# Reviewing a minibinder against a probable molybdenum cofactor guanylyltransferase

A loop tryptophan is the most distinctive residue of this site, which also takes in a methionine-bearing loop and a helix that begins with a proline. The target is a probable molybdenum cofactor guanylyltransferase from Sphingobacteriaceae, and the binder is a helical protein of 77 residues.

Target sequence: MDRPLKGLVLAGGRSTRMSVSKAEMVWHGKEQQYYLADLLKSCCGDVFISCRREQVNRINPDYQTIPDQYVNAGPLEAILTAFQKYPATAWMVIACDLPLMDLQTLKFLKKERDELKIATVFENQEDGLPEPLIGIWEPESYELLKMYQQKEHLSLRKILIKHGAKIIKAPETDALMNANTPEDAKRIAEVLSEKASFNR

Starting binder: SMTRLEREALALIEQIRRDFPEARETLEPKAEVFEKIVRAREASGDTAETRREAEQLVINLYVLLAELKARRAEARQ

In silico complex, binder last:
């Protein structure tokens, strides 16, 4: 029997003084946080945007939120907060720095889900290590996440390696490309432009 | 002289002005950020902070360019 699966968009990252956050960037005609939330709604039951407390009033009220509960919360704490609010569910988690993420990749992840593992995640093809900010985290991972947070060893990747996550290969590795540098952004913009001008 | 990141930002701003004049209201705030970055570097030097601001501006300009190209492709269909 499949355990319930909810969606979580990690939107709590900060921006520089002169720009918007990764969650607020517009790659697909709407803010990335809403684009990813809408993708998750096609694969999951309830979907939530994980955010800083000061962001709640700026988020479109058509979307549900889970505000941070930890001081200076990162991705590990965001996932912990989601489990604390809904402890009997698995979470499909996605960070906003994946502008090429698509429904095909999320459906493949859901199909490959292994409820007997602490998580199901993709392999980063370049270094062979698990990609921690796109994956399904099972309820059994909660105590591990809590233990690591208390020890201030906040490496999700270390949890995935040490504690037996299922690691799968993405059907399209472009979906895992993040947008951290000008070079990344240039490449992503080229890919999106090619897709948009398909008939030209 | 301008830094590599400032040259890249300027080239993108000029490309968008030329190719997407309809985007003026969206573009010009980013052009104002460019001017502030240049002034900050001229005043304080090429610091880690001014470099980070320039990197983020270049990222945001590529985002804007990608969206504008996508809207134009959809309109032509």
């Amino acid at each position: 029997m499949d355990r319930p699966l909810k969606g979580l968009v990690l939107a709590g990252g900060r921006s520089t003084r002169m720009s918007v956050s990764k969650a607020e960037m517009v790659w697909h005609g709407k803010e990335q946080q809403y684009y990813l939330a809408d993708l998750l709604k096609s694969c999951c039951g309830d979907v939530f945007i994980s955010c800083r407390r000061e962001q709640v009033n700026r988020i479109n009220p058509d979307y549900q939120t889970i505000p941070d509960q930890y001081v200076n919360a990162g991705p590990l704490e965001a996932i912990l907060t989601a489990f604390q609010k809904y402890p009997a569910t698995a979470w499909m988690v996605i960070a906003c720095d994946l502008p090429l993420m698509d429904l095909q990749t999320l459906k493949f992840l859901k199909k490959e889900r292994d409820e007997l593992k602490i998580a199901t995640v993709f392999e980063n093809q370049e270094d062979g290590l698990p990609e921690p900010l796109i994956g399904i985290w099972e309820p059994e991972s909660y105590e591990l996440l809590k233990m690591y947070q208390q020890k201030e060893h906040l490496s999700l990747r270390k949890i995935l390696i040490k504690h037996g996550a299922k690691i799968i290969k993405a059907p399209e590795t472009d979906a895992l490309m993040n947008a951290n540098t000008p070079e990344d952004a240039k490449r992503i913009a080229e890919v999106l432009s090619e897709k948009a001008s398909f008939n030209r | 002289s301008m830094t590599r990141l400032e040259r890249e930002a300027l080239a993108l701003i000029e490309q968008i002005r030329r190719d997407f004049p309809e985007a003026r209201e969206t573009l010009e705030p980013k052009a104002e950020v460019f001017e502030k970055i240049v002034r900050a570097r001229e005043a304080s030097g090429d610091t880690a902070e001014t470099r980070r601001e320039a990197e983020q501006l270049v990222i945001n300009l590529y985002v804007l360019l990608a969206e504008l190209k996508a809207r134009r492709a959809e309109a032509r269909q």

All structures and changes in binding described here are computed, not measured. Each step makes its mutations on the binder that is the running best, and only improvements are carried forward.

## 1. E55R

In terms of predicted binding, E55R is a large setback. The glutamate, on the binder's third helix, rests against target P182, and the arginine variant cannot be placed with confidence. The reversed charge or the longer side chain may be responsible.

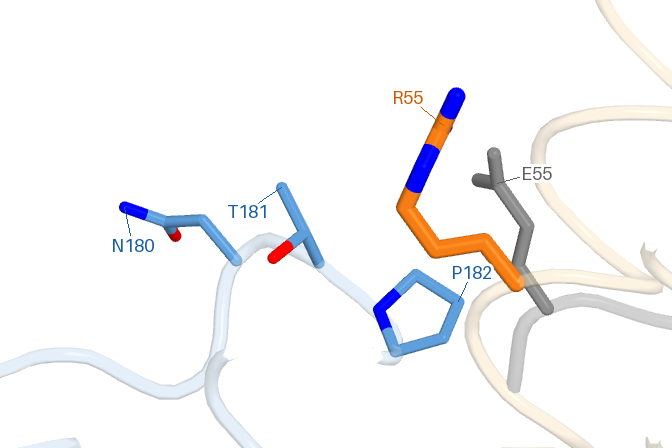
E55R beside target N180, T181 and P182, with the old side chain gray, the new one orange and target residues blue. Each close-up shows one of several predicted models, with close polar atoms joined by dashes; the text counts only contacts that most of the models share.

## 2. I59Q and R76E

With I59Q and R76E, the binder is predicted to hold the target far less firmly. On the third helix, I59 lies against target T181, P182 and A185, while R76 sits near the like charge of target R200. No reliable complex emerges. Putting a polar amide on a largely nonpolar patch may outweigh any relief of repulsion, but the two effects are not separated.

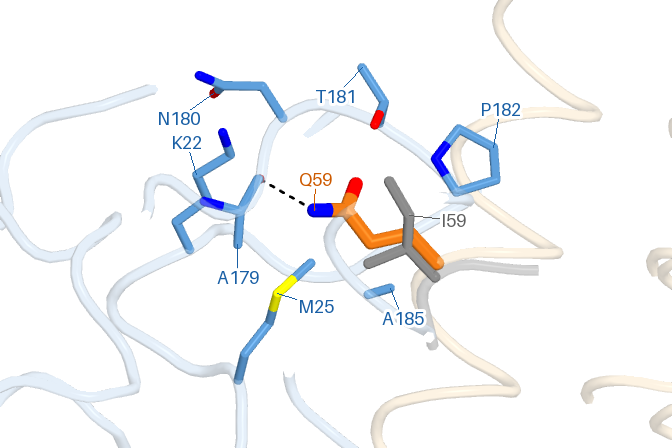
I59Q among target M25, T181, P182 and A185.

## 3. I59L

Predicted affinity goes down with I59L. Leucine is about as hydrophobic as the isoleucine that meets target T181, P182 and A185, yet the binding mode becomes uncertain. The two branch at different carbons, suggesting that shape matters here.

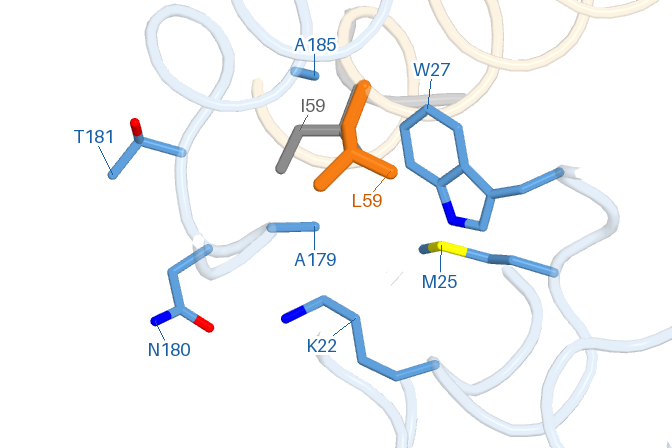
I59L near target M25, W27, T181 and A185.

## 4. E53T

E53T leaves the modelled hold about as it was. Either side chain reaches target M18 from the third helix. Binder E49 loses its salt bridge to target R17 while binder E67 gains a hydrogen bond to the backbone of target G29, and these changes may cancel.

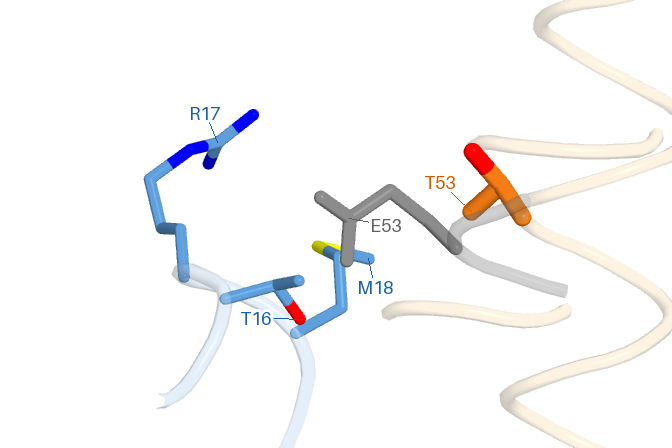
E53T facing target T16, R17 and M18.

## 5. Q77N

For predicted binding, Q77N is neither a gain nor a loss. The binder's last residue goes from grazing target N199 to resting on target R200. Chain ends tend to be mobile, so this contact is probably worth little.

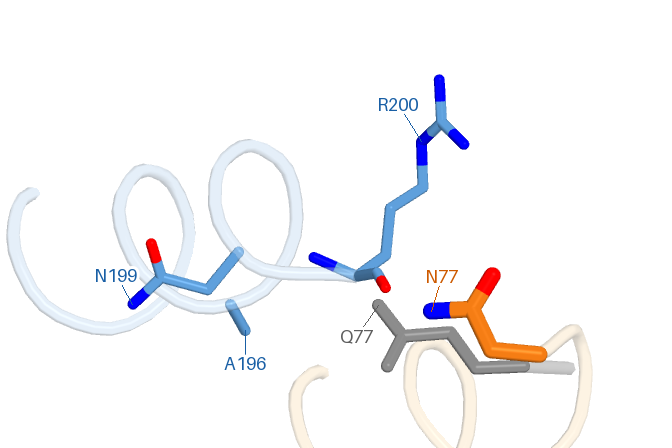
Q77N near target A196, N199 and R200.

## 6. E67K

With E67K, the binder is expected to grip much less firmly. The third-helix glutamate leans on target V26, whereas the lysine variant has no trustworthy placement. A positive charge may be unwelcome here, though the valine contact does not explain why.

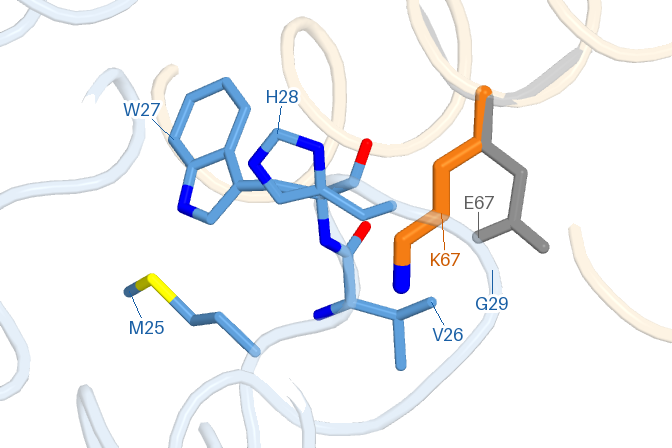
E67K laid onto the earlier design's pose, beside target M25 through G29.

## 7. E49D and I59Y

Computed affinity falls with E49D and I59Y. Beforehand, these third-helix positions supply a salt bridge to target R17 and packing against target T181, P182 and A185, respectively. Afterward, the pose is uncertain. Aspartate may be too short for the bridge, or tyrosine awkward in this setting, and this step cannot distinguish them.

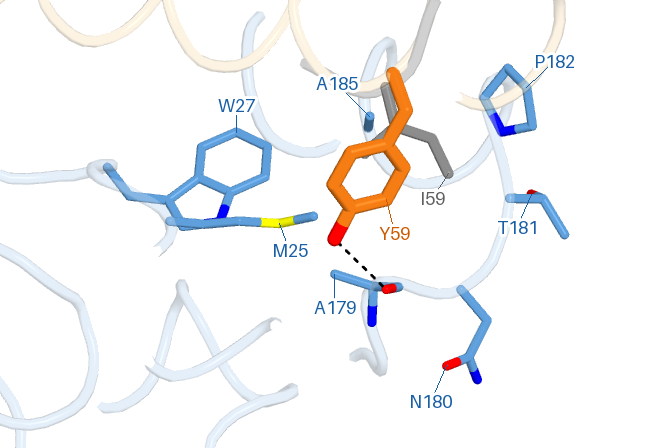
I59Y among target M25, W27, A179, P182 and A185.

## 8. K36Q and A70Q

K36Q and A70Q leave the predicted hold tighter, and the pair replaces the starting design as the running best. Neither original residue touches the target consistently. Now Q36, on the second helix, brushes target M18, and Q70, on the third, hydrogen-bonds to the backbone of target W27. Glutamine offers reach and a polar tip that alanine lacks, but the credit belongs to the pair.

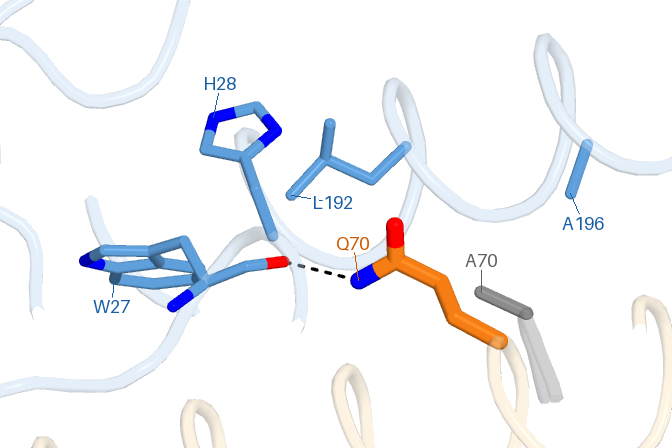
A70Q near target W27, H28, L192 and A196.

## 9. Y62Q and Q77H

In modelled binding, Y62Q with Q77H falls far behind the running best. Before the change, Y62 on the third helix covers target A185 and K186, and terminal Q77 meets target R200. The variant cannot be positioned reliably. Losing the ring's broad surface against the target helix is the likelier cause, although neither mutation is tested alone.

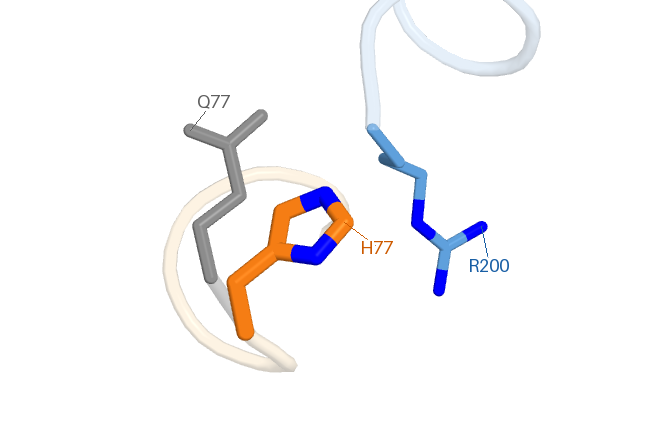
Q77H laid onto the earlier design's pose, beside target R200.

## 10. K69R

With K69R, the binder is predicted to hold more firmly, and the mutation is kept. Lysine and arginine alike only skim target S193 from the third helix, and binder I37 loses its contact with target M18. The contacts do not account for the gain.

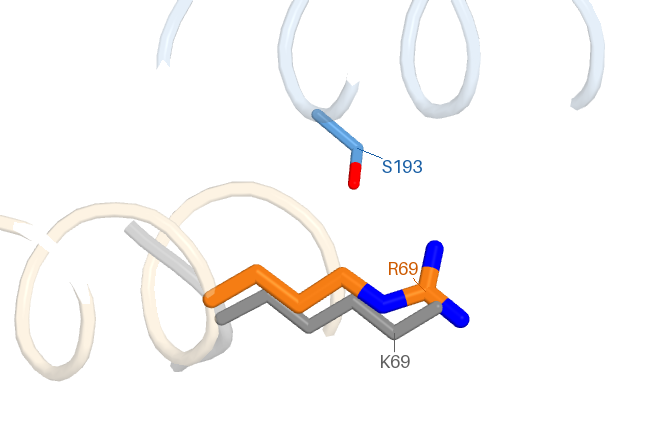
K69R beside target S193.

## 11. I59Y

Predicted affinity stays flat with I59Y, so isoleucine remains. Tyrosine retains the contacts with target T181, P182 and A185, extends to M25, W27, A179 and N180, and hydrogen-bonds to the A179 backbone. The cost of accommodating the ring may offset these additions. This casts suspicion on E49D in step 7, although the binder has changed since then.

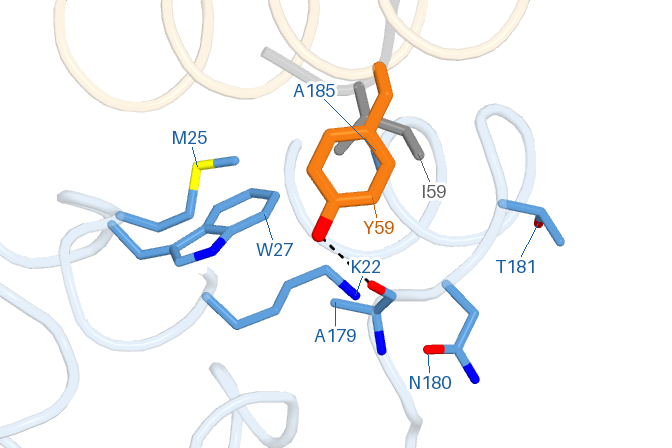
I59Y surrounded by target M25, W27, A179, N180 and T181.

## 12. E42R

E42R tightens the computed hold and joins the running best. This second-helix position makes no lasting contact with the target before or after. Long-range electrostatics or an effect on the binder's own fold is possible, but no contact explains the result.

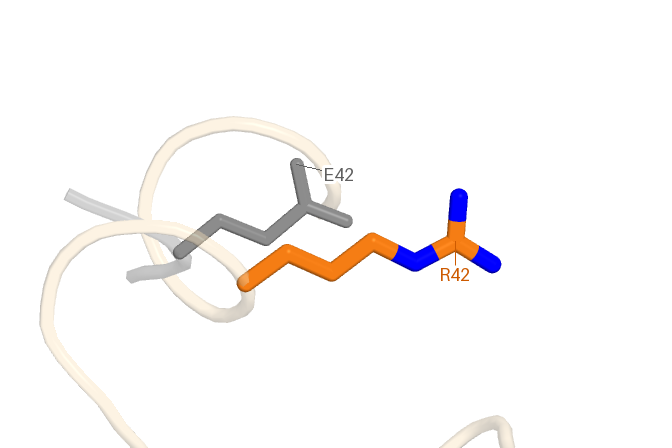
E42R, with no target residue close enough to be drawn.

## 13. Q56D and E67Q

In terms of predicted binding, Q56D with E67Q is a move backward. On the third helix, Q56 lies against target M18 and S19 and hydrogen-bonds to S19, whereas the shorter aspartate bonds to target T16. Binder N60 also loses its hydrogen bonds to target S19 and the M18 backbone. Binder Q67 keeps the contact with target V26, so the disturbed loop network is the more plausible cause, though it is not isolated.

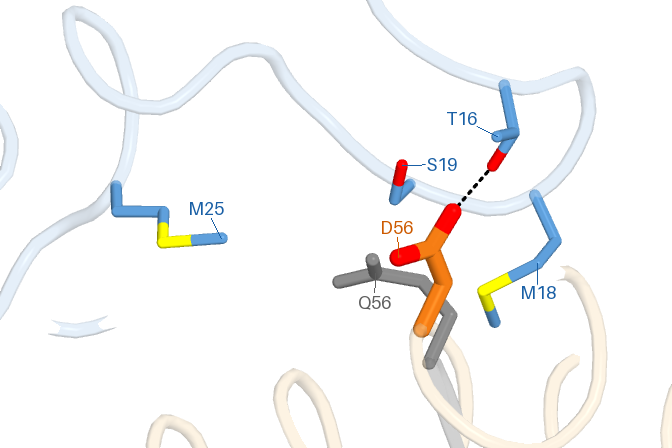
Q56D near target T16, M18, S19 and M25.

## 14. Q70R

With Q70R, the modelled binder holds less firmly. By this stage the glutamine only brushes target W27, H28 and L192. Arginine settles against target H28, while binder E67 trades its packing on target V26 for a hydrogen bond to the G29 backbone. The larger, charged side chain may shift how the helix meets this loop.

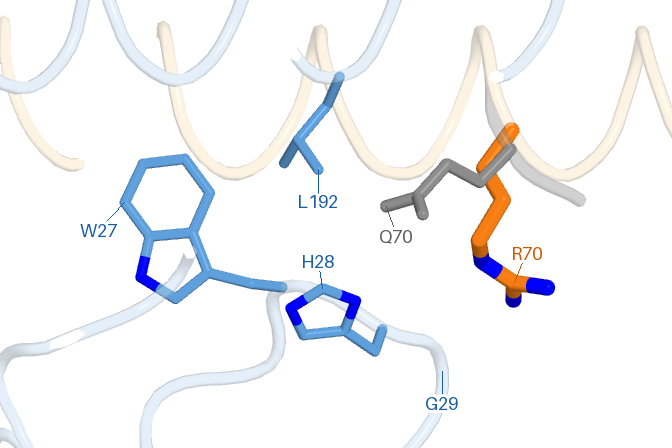
Q70R beside target W27, H28, G29 and L192.

## 15. V58F

Expected affinity drops sharply with V58F. The third-helix valine sits against target P182, and phenylalanine yields no dependable pose. There is probably too little room for an aromatic ring at this position.

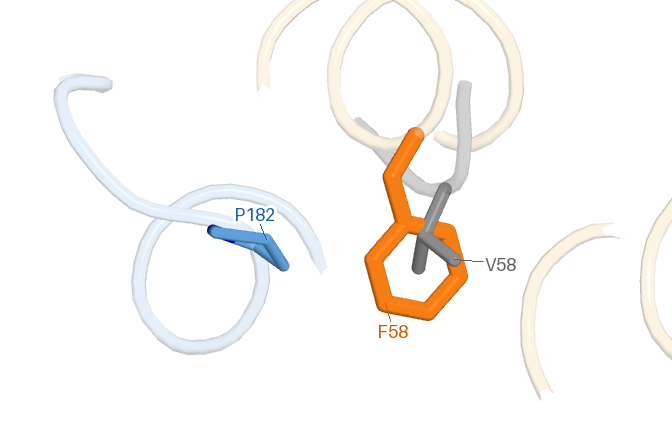
V58F next to target P182.

## 16. R69N

R69N leaves the predicted hold essentially unchanged, and arginine stays. Glancing contacts with target A189 and S193 give way to equally light ones with S193 and A196, and binder L5 comes to rest on target P182. Despite step 10, this position does not appear to need a positive charge.

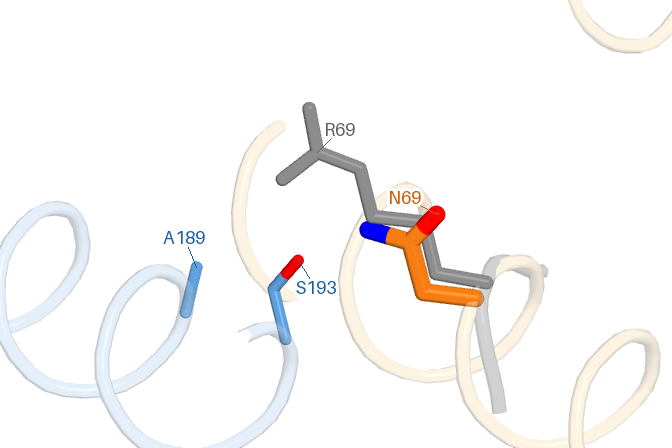
R69N near target A189 and S193.

## 17. V63A

For computed binding, V63A is an improvement over the running best and is kept. Alanine, on the third helix, still meets target W27. Elsewhere, binder Q36 closes onto target M18, and binder E53 exchanges a salt bridge with target R17 for packing and a hydrogen bond to T16. Binder Q56 and N60 lose contacts with target M18. A smaller side chain against the tryptophan may let the whole helix seat more comfortably.

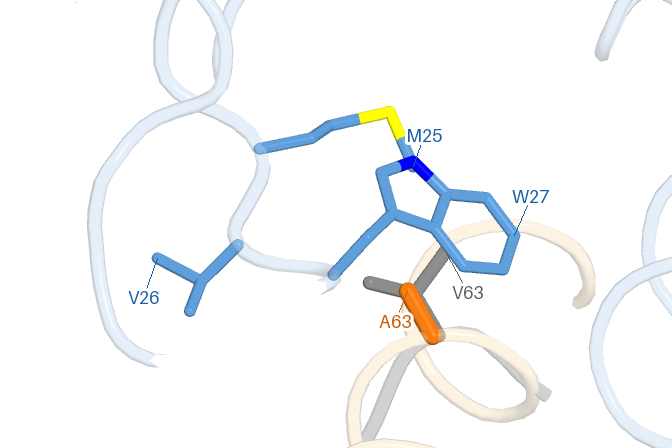
V63A facing target M25, V26 and W27.

## 18. A63I

With A63I, the binder is predicted to hold far less firmly. Isoleucine reaches target M25 as well as W27, but the contacts just gained by binder Q36 and E53 disappear. The salt bridge from E53 to target R17 returns, and binder V33 and Q56 meet target M18. Alanine outperforms both valine and isoleucine, suggesting that bulk here props the helix out of its preferred position.

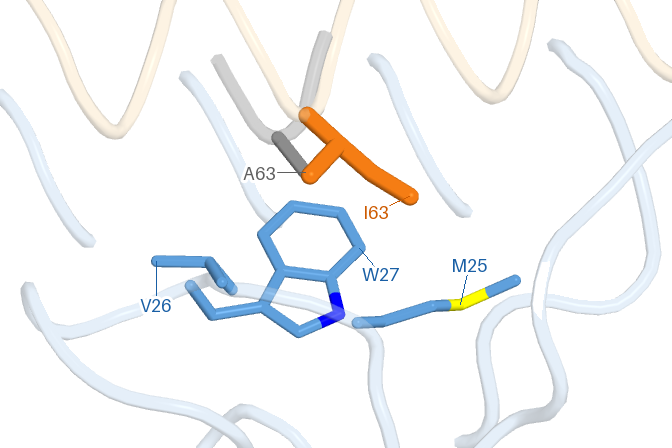
A63I facing target M25, V26 and W27.

## The resulting design

The best design overall comes from step 17 and carries K36Q, E42R, V63A, K69R and A70Q. Its predicted binding is far better than that of the starting binder, and its interface is modelled with confidence.

Final binder: SMTRLEREALALIEQIRRDFPEARETLEPKAEVFEQIVRARRASGDTAETRREAEQLVINLYALLAELRQRRAEARQ

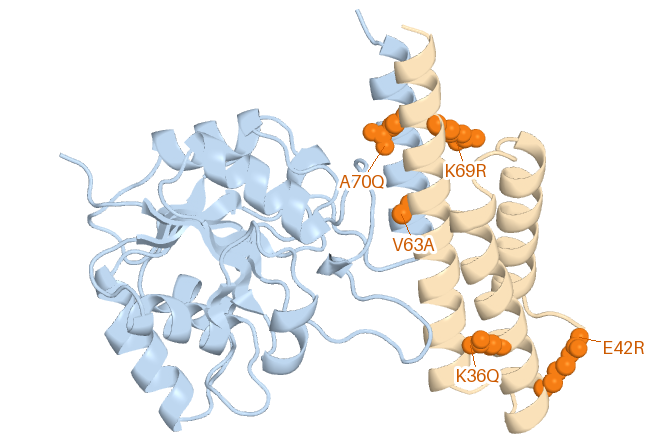
The whole final complex, with the target pale blue, the binder pale orange and side chains that differ from the start as orange spheres.

## What this target wants

The predictions favor a binder whose third helix spans the target's helix and neighboring loops. Binder E55, V58 and I59 gather around target P182, followed along the target helix by binder Y62, A66 and A73. Glutamate suits position 55 and compact valine suits 58. Position 59 prefers isoleucine to leucine and can accept tyrosine without benefit. An aromatic ring at 62 seems worth retaining, though the evidence is a paired mutation.

Beside target V26 and W27, the models favor alanine at binder position 63, glutamate at 67 and glutamine at 70, whose amide can bond to the loop backbone. At the target's T16 to S19 loop, binder E53 supplies hydrogen bonds while Q36, I37 and Q56 add packing, although threonine at 53 is tolerated in the starting design. Arginines at binder positions 42 and 69 improve the predictions for reasons the contacts do not reveal, and asparagine does about as well at 69.

The predictions argue against arginine at binder positions 55 and 70, lysine at 67, added bulk at 58 or 63 and, less certainly, aspartate at 56. They favor a side chain that fits over one that merely touches more of the target.